# Side-chain preferences of a nanobody against FliS

A lone tryptophan, set among aliphatic side chains on a helical surface, marks the site examined here on FliS, a flagellar protein from Bacillaceae. All structures and outcomes below were computed, and none rests on a binding measurement.

Target sequence: MDFLTEELLYQKTSQQLTAMLYEKAILNIEESIEHIHNKDFYTANENLKNTSDILHRLGVGLKYEAGVIAEQLDTIYNYVAERVVEGNMKKDITILQDAHRVLTEISAAWNKVMSEEVAQKRPSVHRKLSSYERQISTTTL

Starting nanobody (VHH): QLQLVESGGGLVQAGGSMRLSCAASRNFSIIYMGWHRQAPGKQRELVAKILFSLPEYADSVKGRFTISRDNTKNTVYLQMNSLKVEDTAVYYCAAGGFLDPSFYWGQGTQVTVSS

Structure prediction before any mutation:
Amino acid sequence: MDFLTEELLYQKTSQQLTAMLYEKAILNIEESIEHIHNKDFYTANENLKNTSDILHRLGVGLKYEAGVIAEQLDTIYNYVAERVVEGNMKKDITILQDAHRVLTEISAAWNKVMSEEVAQKRPSVHRKLSSYERQISTTTL
Amino acid sequence: QLQLVESGGGLVQAGGSMRLSCAASRNFSIIYMGWHRQAPGKQRELVAKILFSLPEYADSVKGRFTISRDNTKNTVYLQMNSLKVEDTAVYYCAAGGFLDPSFYWGQGTQVTVSS
Repeated sequence: MDFLTEELLYQKTSQQLTAMLYEKAILNIEESIEHIHNKDFYTANENLKNTSDILHRLGVGLKYEAGVIAEQLDTIYNYVAERVVEGNMKKDITILQDAHRVLTEISAAWNKVMSEEVAQKRPSVHRKLSSYERQISTTTL
Repeated sequence: QLQLVESGGGLVQAGGSMRLSCAASRNFSIIYMGWHRQAPGKQRELVAKILFSLPEYADSVKGRFTISRDNTKNTVYLQMNSLKVEDTAVYYCAAGGFLDPSFYWGQGTQVTVSS
């Protein structure tokens, strides 16, 4: 299911879009853990496939926008994606909790940057939407 | 601007230990912290890095070096044990985070391992 509409994506800044993708991935992992606990493996599998799609979208965007930490973020997204696949195959909550922890750290760091930029009133730098930002804003999410 | 202050380098005998520190001047949004080194006549190479809480090491230092991070001080450490003469180099701290156009680099600290 597409949890973001095309109209909503166009109304958001690229920074808010990234934050929404992290939040959705985290939620899908949390719900999958609950479903595994309740032995609803079909629903857990669907949640974790959606998580994998979100991680893929984030990773593809990085390859085209090669910022200073893009390669490092790609490594982390691949790590999380591998943990999600293994956790889903084994229905192993502990593996999924590791993926959840890492994504939560990423999301928290992203949100802190966004809030501190506002608080510091950084000089505005007008820029066009990058290829990374366009990749993560596709309607297929 | 991010400033990185390295400390802890010096002279040590082979087989000895040494701890490097690198403190960042501001406390937000540092995703990558890492140690690189450059020996005379060689290119700079990655030694160890930490991404959030996930460390990674060059093969040449695995089992001997440990990278760690204190988020409350925005400081990264490199504990170097079982030092070898080939570990002799200038060690540089690097850091970067979201929205940074380039990595920030320290001035470097000399590590000399004598036989």

Residues are numbered sequentially along each chain, without an antibody scheme. In the starting model, nanobody Phe98 in CDR3 lay against FliS Trp110, while Leu51, Phe52 and Leu54 in CDR2 gathered around FliS Ile76. Each mutant was made from, and compared with, the best design so far, termed the template.

## 1. F52G

F52G was predicted to be strongly deleterious. In CDR2, Phe52 had rested against FliS Ile76, Glu105, Ile106 and Ala109. With glycine, the nanobody could not be placed reliably, suggesting that the ring was an anchor.

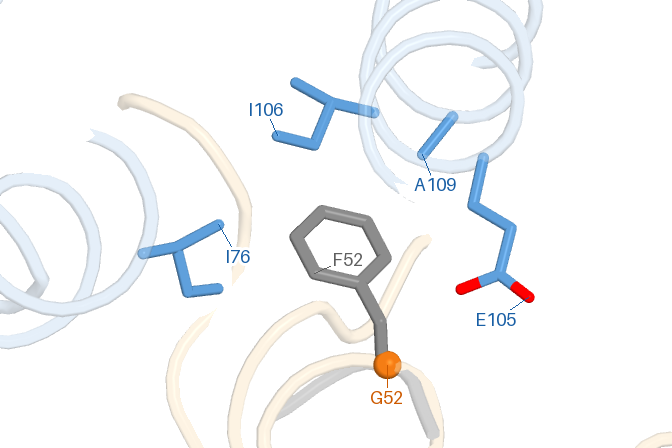
F52G laid onto the template's pose beside FliS Ile76, Glu105, Ile106 and Ala109, with the old residue gray, the new orange and the target's blue. Only one of the repeated predictions is pictured each time, with dashes for its possible hydrogen bonds; a bond that most other predictions lack is treated as absent in the text.

## 2. S29G

The CDR1 mutant S29G far outperformed the template in silico and replaced it. Serine and glycine both only grazed FliS Ala109 and Val113. Elsewhere, nanobody Ile31 gained contact with FliS Leu73 and nanobody Leu51 with FliS Thr75, while Phe98 in CDR3 left FliS Ile69. Glycine may have let the loops settle more closely.

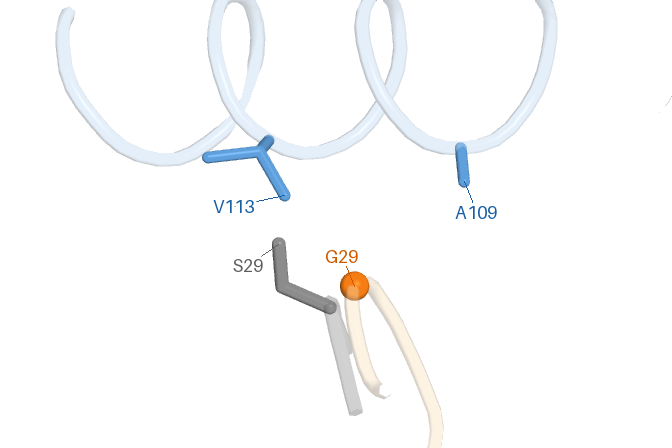
S29G beside FliS Ala109 and Val113.

## 3. S53R and S102Y

Together, S53R and S102Y were predicted to weaken binding greatly. Ser53 in CDR2 had hydrogen-bonded to FliS Arg101 and Glu105, whereas Ser102 in CDR3 only brushed FliS Val68. No dependable pose emerged. Repulsion between the two arginines was plausible, but neither mutation was tested alone.

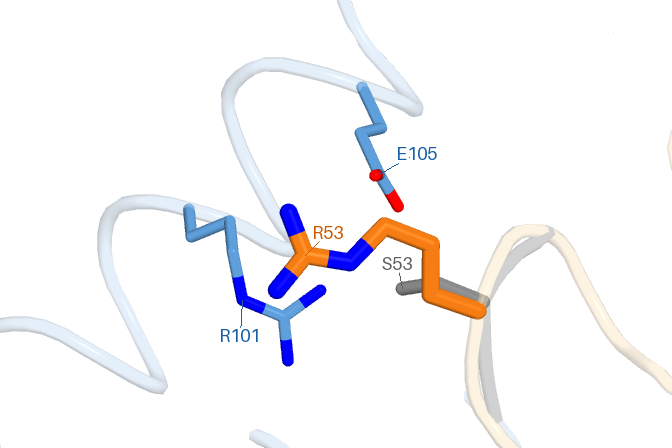
S53R laid onto the template's pose, with FliS Arg101 and Glu105.

## 4. G96I

Predicted binding was sharply reduced by G96I. The CDR3 glycine had scarcely reached FliS Ile69. Isoleucine pressed against FliS Val68, but the pose shifted and nanobody Phe103 lost contact with FliS Ile69. The original arrangement apparently lacked room for a branched side chain.

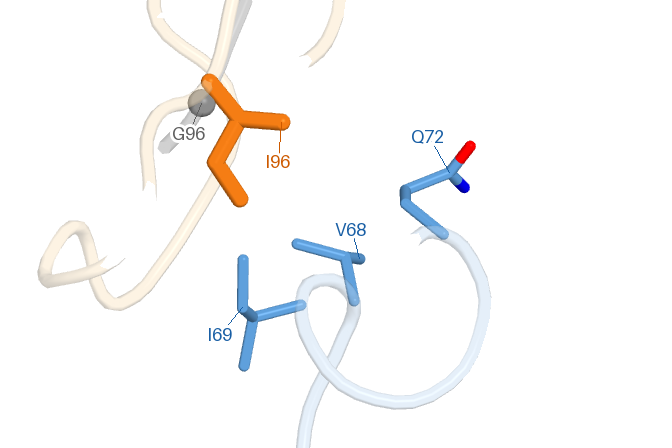
G96I with FliS Val68, Ile69 and Gln72.

## 5. E56F and P101S

The pair E56F and P101S was predicted to be beneficial, and both were carried forward. In CDR2, Glu56 had made no stable target contact, whereas phenylalanine lay against FliS Thr75. In CDR3, position 101 stayed peripheral, skimming FliS Gly67 and Val68 before and Val68 and Ile69 afterwards. The new ring contact was a possible cause, although the two contributions were not separated.

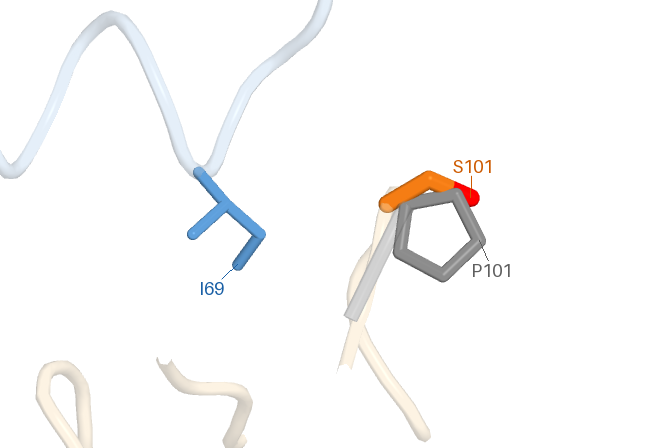
P101S near FliS Ile69.

## 6. F52Y

The F52Y mutant underperformed heavily in silico. Tyrosine kept the contacts with FliS Ile106 and Ala109 but gave up those with Ile76 and Glu105, and nanobody Ser53 lost its backbone hydrogen bond to that glutamate. The added hydroxyl seemed hard to accommodate on this largely nonpolar patch.

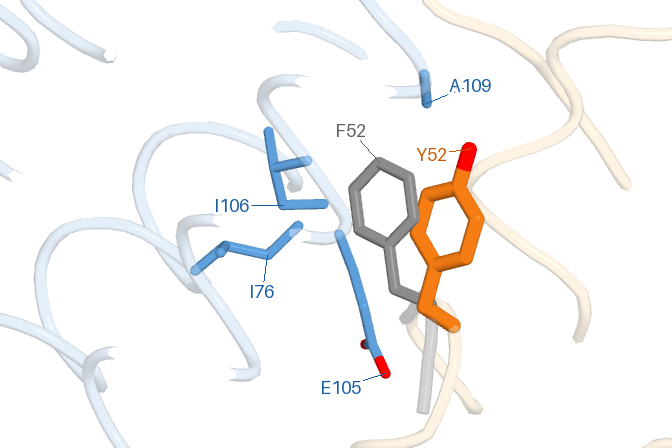
F52Y among FliS Ile76, Glu105, Ile106 and Ala109.

## 7. L54V

L54V was predicted to strengthen binding and entered the template. This CDR2 leucine had contacted FliS Tyr79 and Val102; valine retained both and added Ile76. The shorter, β-branched side chain probably fitted more neatly between the helices.

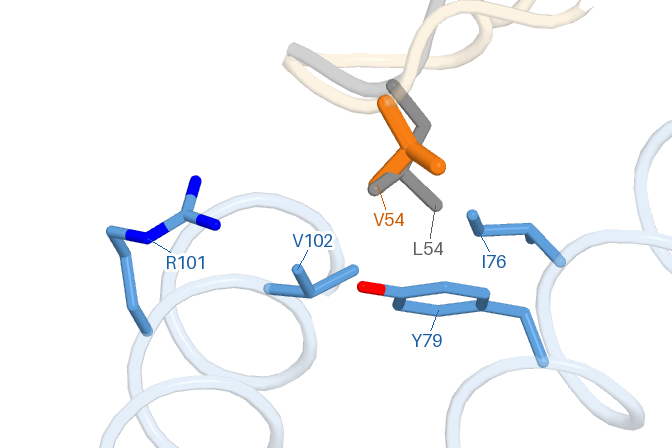
L54V with FliS Ile76, Tyr79, Arg101 and Val102.

## 8. Y32Q and F98L

Combining Y32Q with F98L greatly reduced predicted binding. Tyr32 in CDR1 had leaned on FliS Gln72, which glutamine hardly reached. Leu98 in CDR3 kept FliS Leu73, Trp110 and Val113 but exchanged Ala109 for Ile69. The pose moved, and nanobody Phe28, Ile31 and Phe103 each lost a contact. This mutant alone could not apportion the damage.

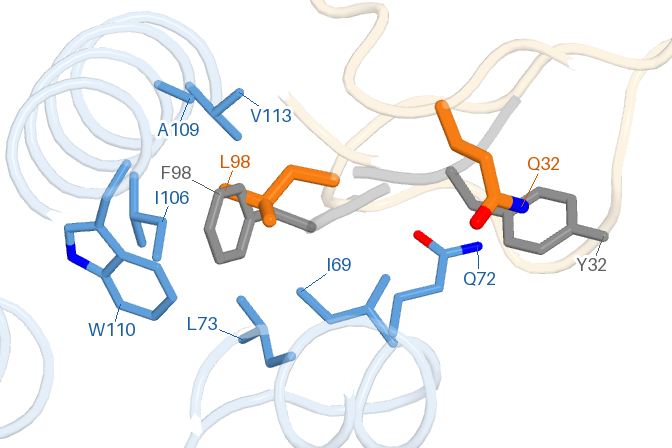
Y32Q and F98L with FliS Ile69, Gln72, Leu73, Ala109, Trp110 and Val113.

## 9. F98L

Alone, F98L was predicted to be deleterious, though less so than the pair, implying that Y32Q had added harm. Leucine met the same FliS residues as phenylalanine (Leu73, Ala109, Trp110 and Val113), and nanobody Ser101 gained a backbone hydrogen bond with FliS Val68. These contacts did not explain the loss, but the larger ring may have filled the space better.

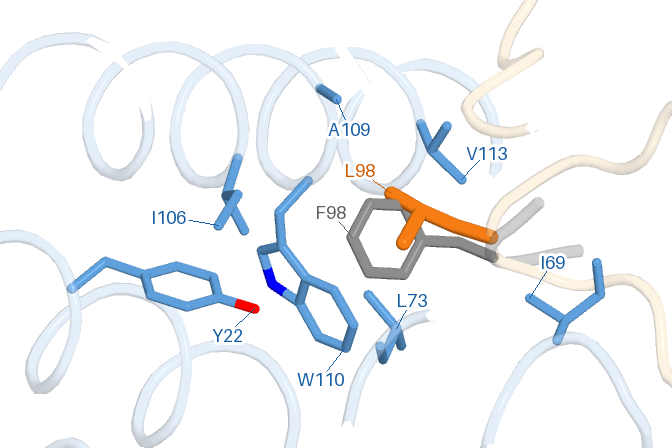
F98L surrounded by FliS residues including Leu73, Ala109, Trp110 and Val113.

## 10. Y32H and S53H

The mutant carrying Y32H and S53H underperformed by a wide margin in silico. Nanobody His32 still met FliS Gln72. In CDR2, His53 traded the serine's hydrogen bonds to FliS Arg101 and Glu105 for one to Asp98 and packing against Arg101. The pose shifted, bringing new contacts for nanobody Phe56 and Leu99 but detaching nanobody Phe28 from FliS Lys112, Val113 and Glu116. Either histidine could have been responsible.

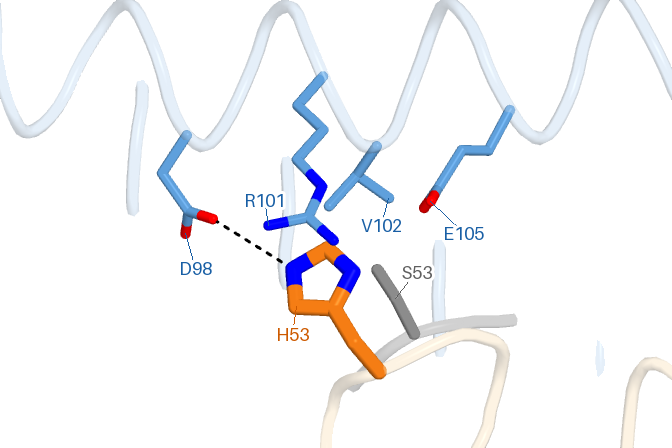
S53H with FliS Asp98, Arg101, Val102 and Glu105.

## 11. G97P

G97P, in CDR3, was predicted to weaken binding. Both residues only grazed FliS Ile69, and nanobody Ile31 and Ser101 even gained interactions, so the contacts offered no explanation. Proline may have restricted a backbone that needed the freedom of glycine.

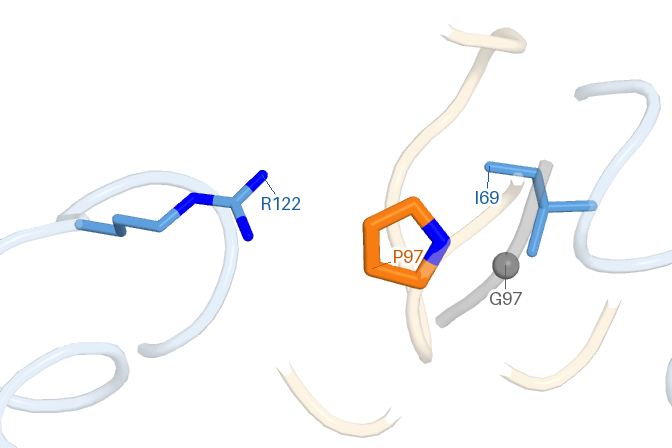
G97P with FliS Ile69 and Arg122.

## 12. F52T and F103T

With F52T and F103T, predicted binding was reduced. Nanobody Thr52 stayed against FliS Glu105 and Ile106 and hydrogen-bonded to the glutamate, but lost Ile76. In CDR3, Thr103 kept FliS Val68 while losing Ile69 and Gln72. The new polar bond apparently did not offset the packing lost at one or both positions.

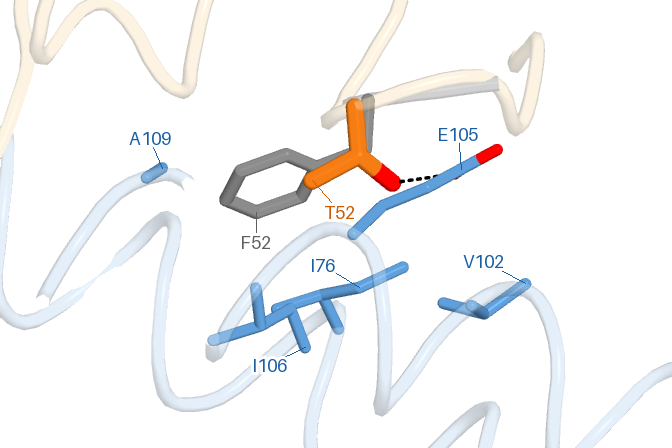
F52T near FliS Ile76, Glu105 and Ile106.

## 13. F52Y

F52Y, now on the template containing Val54, was again predicted to be strongly deleterious. This time tyrosine preserved contact with FliS Ile76, Glu105 and Ile106 and added Ala109, although nanobody Phe98 lost FliS Val113. A similar penalty with different contacts pointed to the hydroxyl itself, perhaps through the cost of burying it.

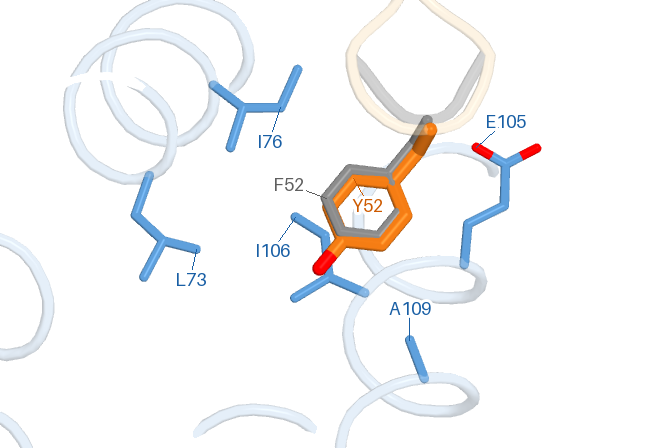
F52Y with FliS Leu73, Ile76, Glu105, Ile106 and Ala109.

## 14. Y32R

Y32R was predicted to weaken binding severely. Arginine lay against FliS Gln72 as tyrosine had, but the nanobody shifted. Its Phe52 and Leu99 gained contacts, while its Phe28 lost FliS Val113 and Glu116 and its Ile31 lost FliS Leu73. A flexible, charged side chain seemed unable to hold CDR1 in place.

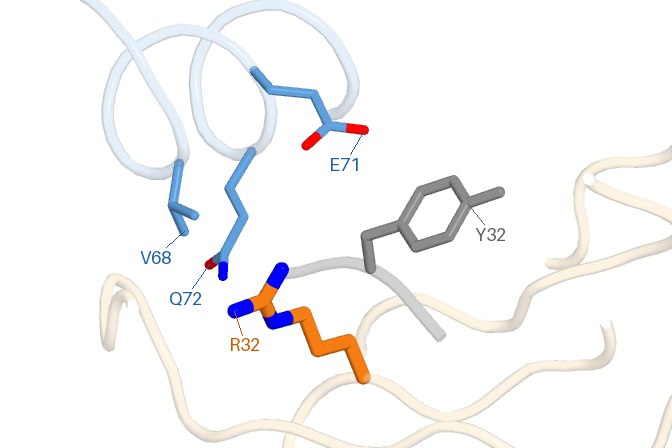
Y32R beside FliS Val68, Glu71 and Gln72.

## 15. F103L

F103L was predicted to be neutral and was not retained. Nanobody Phe103 had spanned FliS Val68, Ile69 and Gln72, whereas leucine reached only Val68. The ring's additional contacts therefore appeared dispensable.

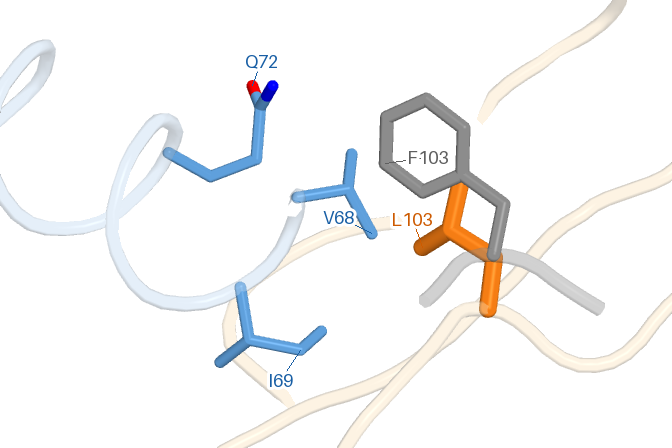
F103L with FliS Val68, Ile69 and Gln72.

## 16. L51F

The L51F mutant underperformed drastically in silico. Phenylalanine kept FliS Gln72 and Ile76 but exchanged Thr75 for Leu73. The adjacent nanobody Phe52 lost FliS Ile76 and gained Ala109, and nanobody Phe28 lost FliS Val113. The extra bulk in CDR2 probably displaced the neighbouring ring.

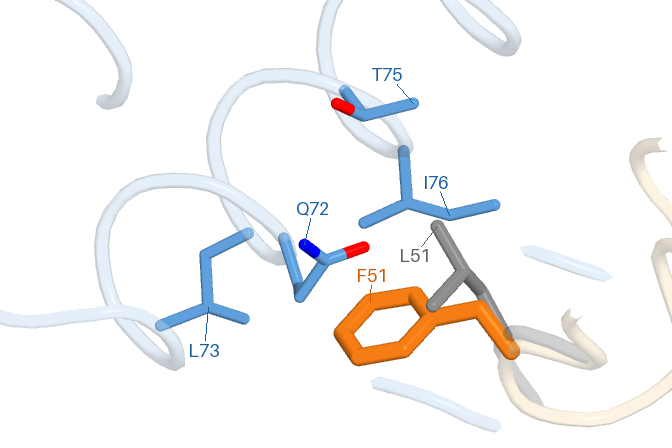
L51F among FliS Gln72, Leu73, Thr75 and Ile76.

## 17. F28I

Predicted binding was essentially unchanged by F28I, and the template kept phenylalanine. Isoleucine at this CDR1 position maintained contact with FliS Lys112 and Val113 but not Glu116, suggesting that a smaller hydrophobic group sufficed.

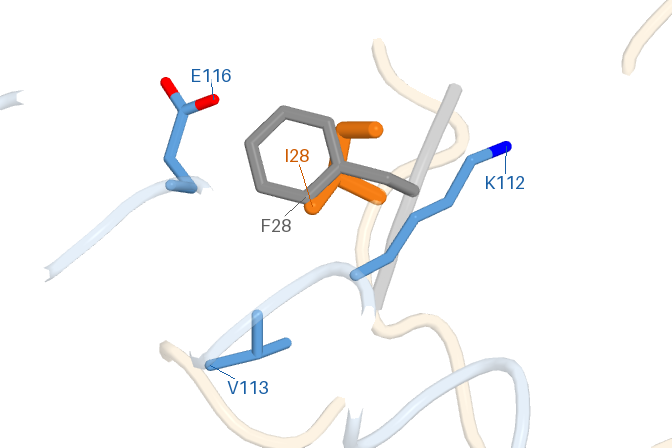
F28I beside FliS Lys112, Val113 and Glu116.

## 18. Y32F

The Y32F mutant performed on a par with the template in silico and was not adopted. Phenylalanine rested on FliS Gln72 just as tyrosine had. Set beside the glutamine, histidine and arginine mutants, this suggested that the six-membered ring mattered and its hydroxyl did not.

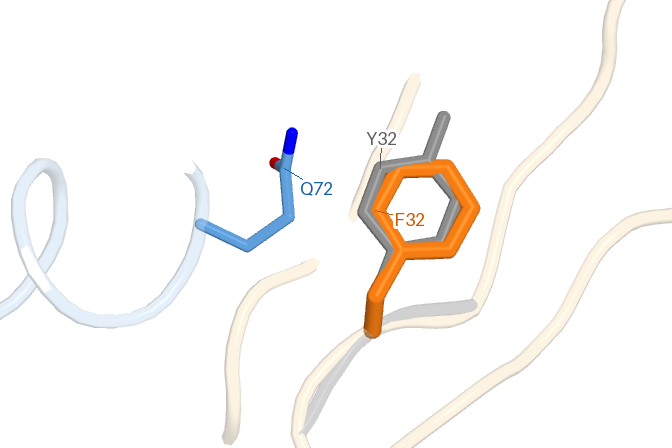
Y32F against FliS Gln72.

## What FliS asks of a binder

The best design was mutant 7, which carried S29G, L54V, E56F and P101S. It far outperformed the starting nanobody in silico, and its interface was predicted with confidence.

Final sequence: QLQLVESGGGLVQAGGSMRLSCAASRNFGIIYMGWHRQAPGKQRELVAKILFSVPFYADSVKGRFTISRDNTKNTVYLQMNSLKVEDTAVYYCAAGGFLDSSFYWGQGTQVTVSS

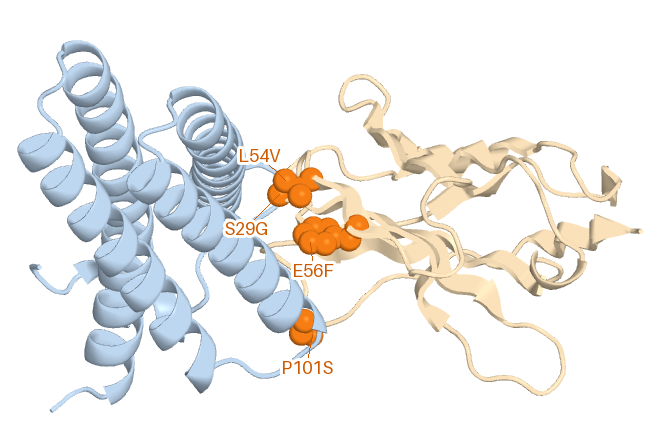
The final complex, with FliS pale blue, the nanobody pale orange and side chains differing from the start as orange spheres.

The predictions favored two phenylalanine anchors on the nanobody: Phe52 against FliS Ile76 and Ile106, and Phe98 against FliS Leu73, Ala109, Trp110 and Val113. Around the first, they preferred leucine at 51, valine at 54 and a serine at 53 able to hydrogen-bond to FliS Arg101 and Glu105, although that serine was replaced only in double mutants. Nanobody position 32 suited tyrosine or phenylalanine, positions 28 and 103 accepted aliphatic replacements, and Phe56 and Ser101 were favored as a pair.

The predictions also favored glycine at nanobody positions 29, 96 and 97 over the alternatives tried. They argued against removing or hydroxylating the ring at 52, shrinking 98, enlarging 51 or placing arginine at 32. Several deleterious mutants gained contacts, so preserving the fit of the anchors appeared to matter more than touching more of FliS.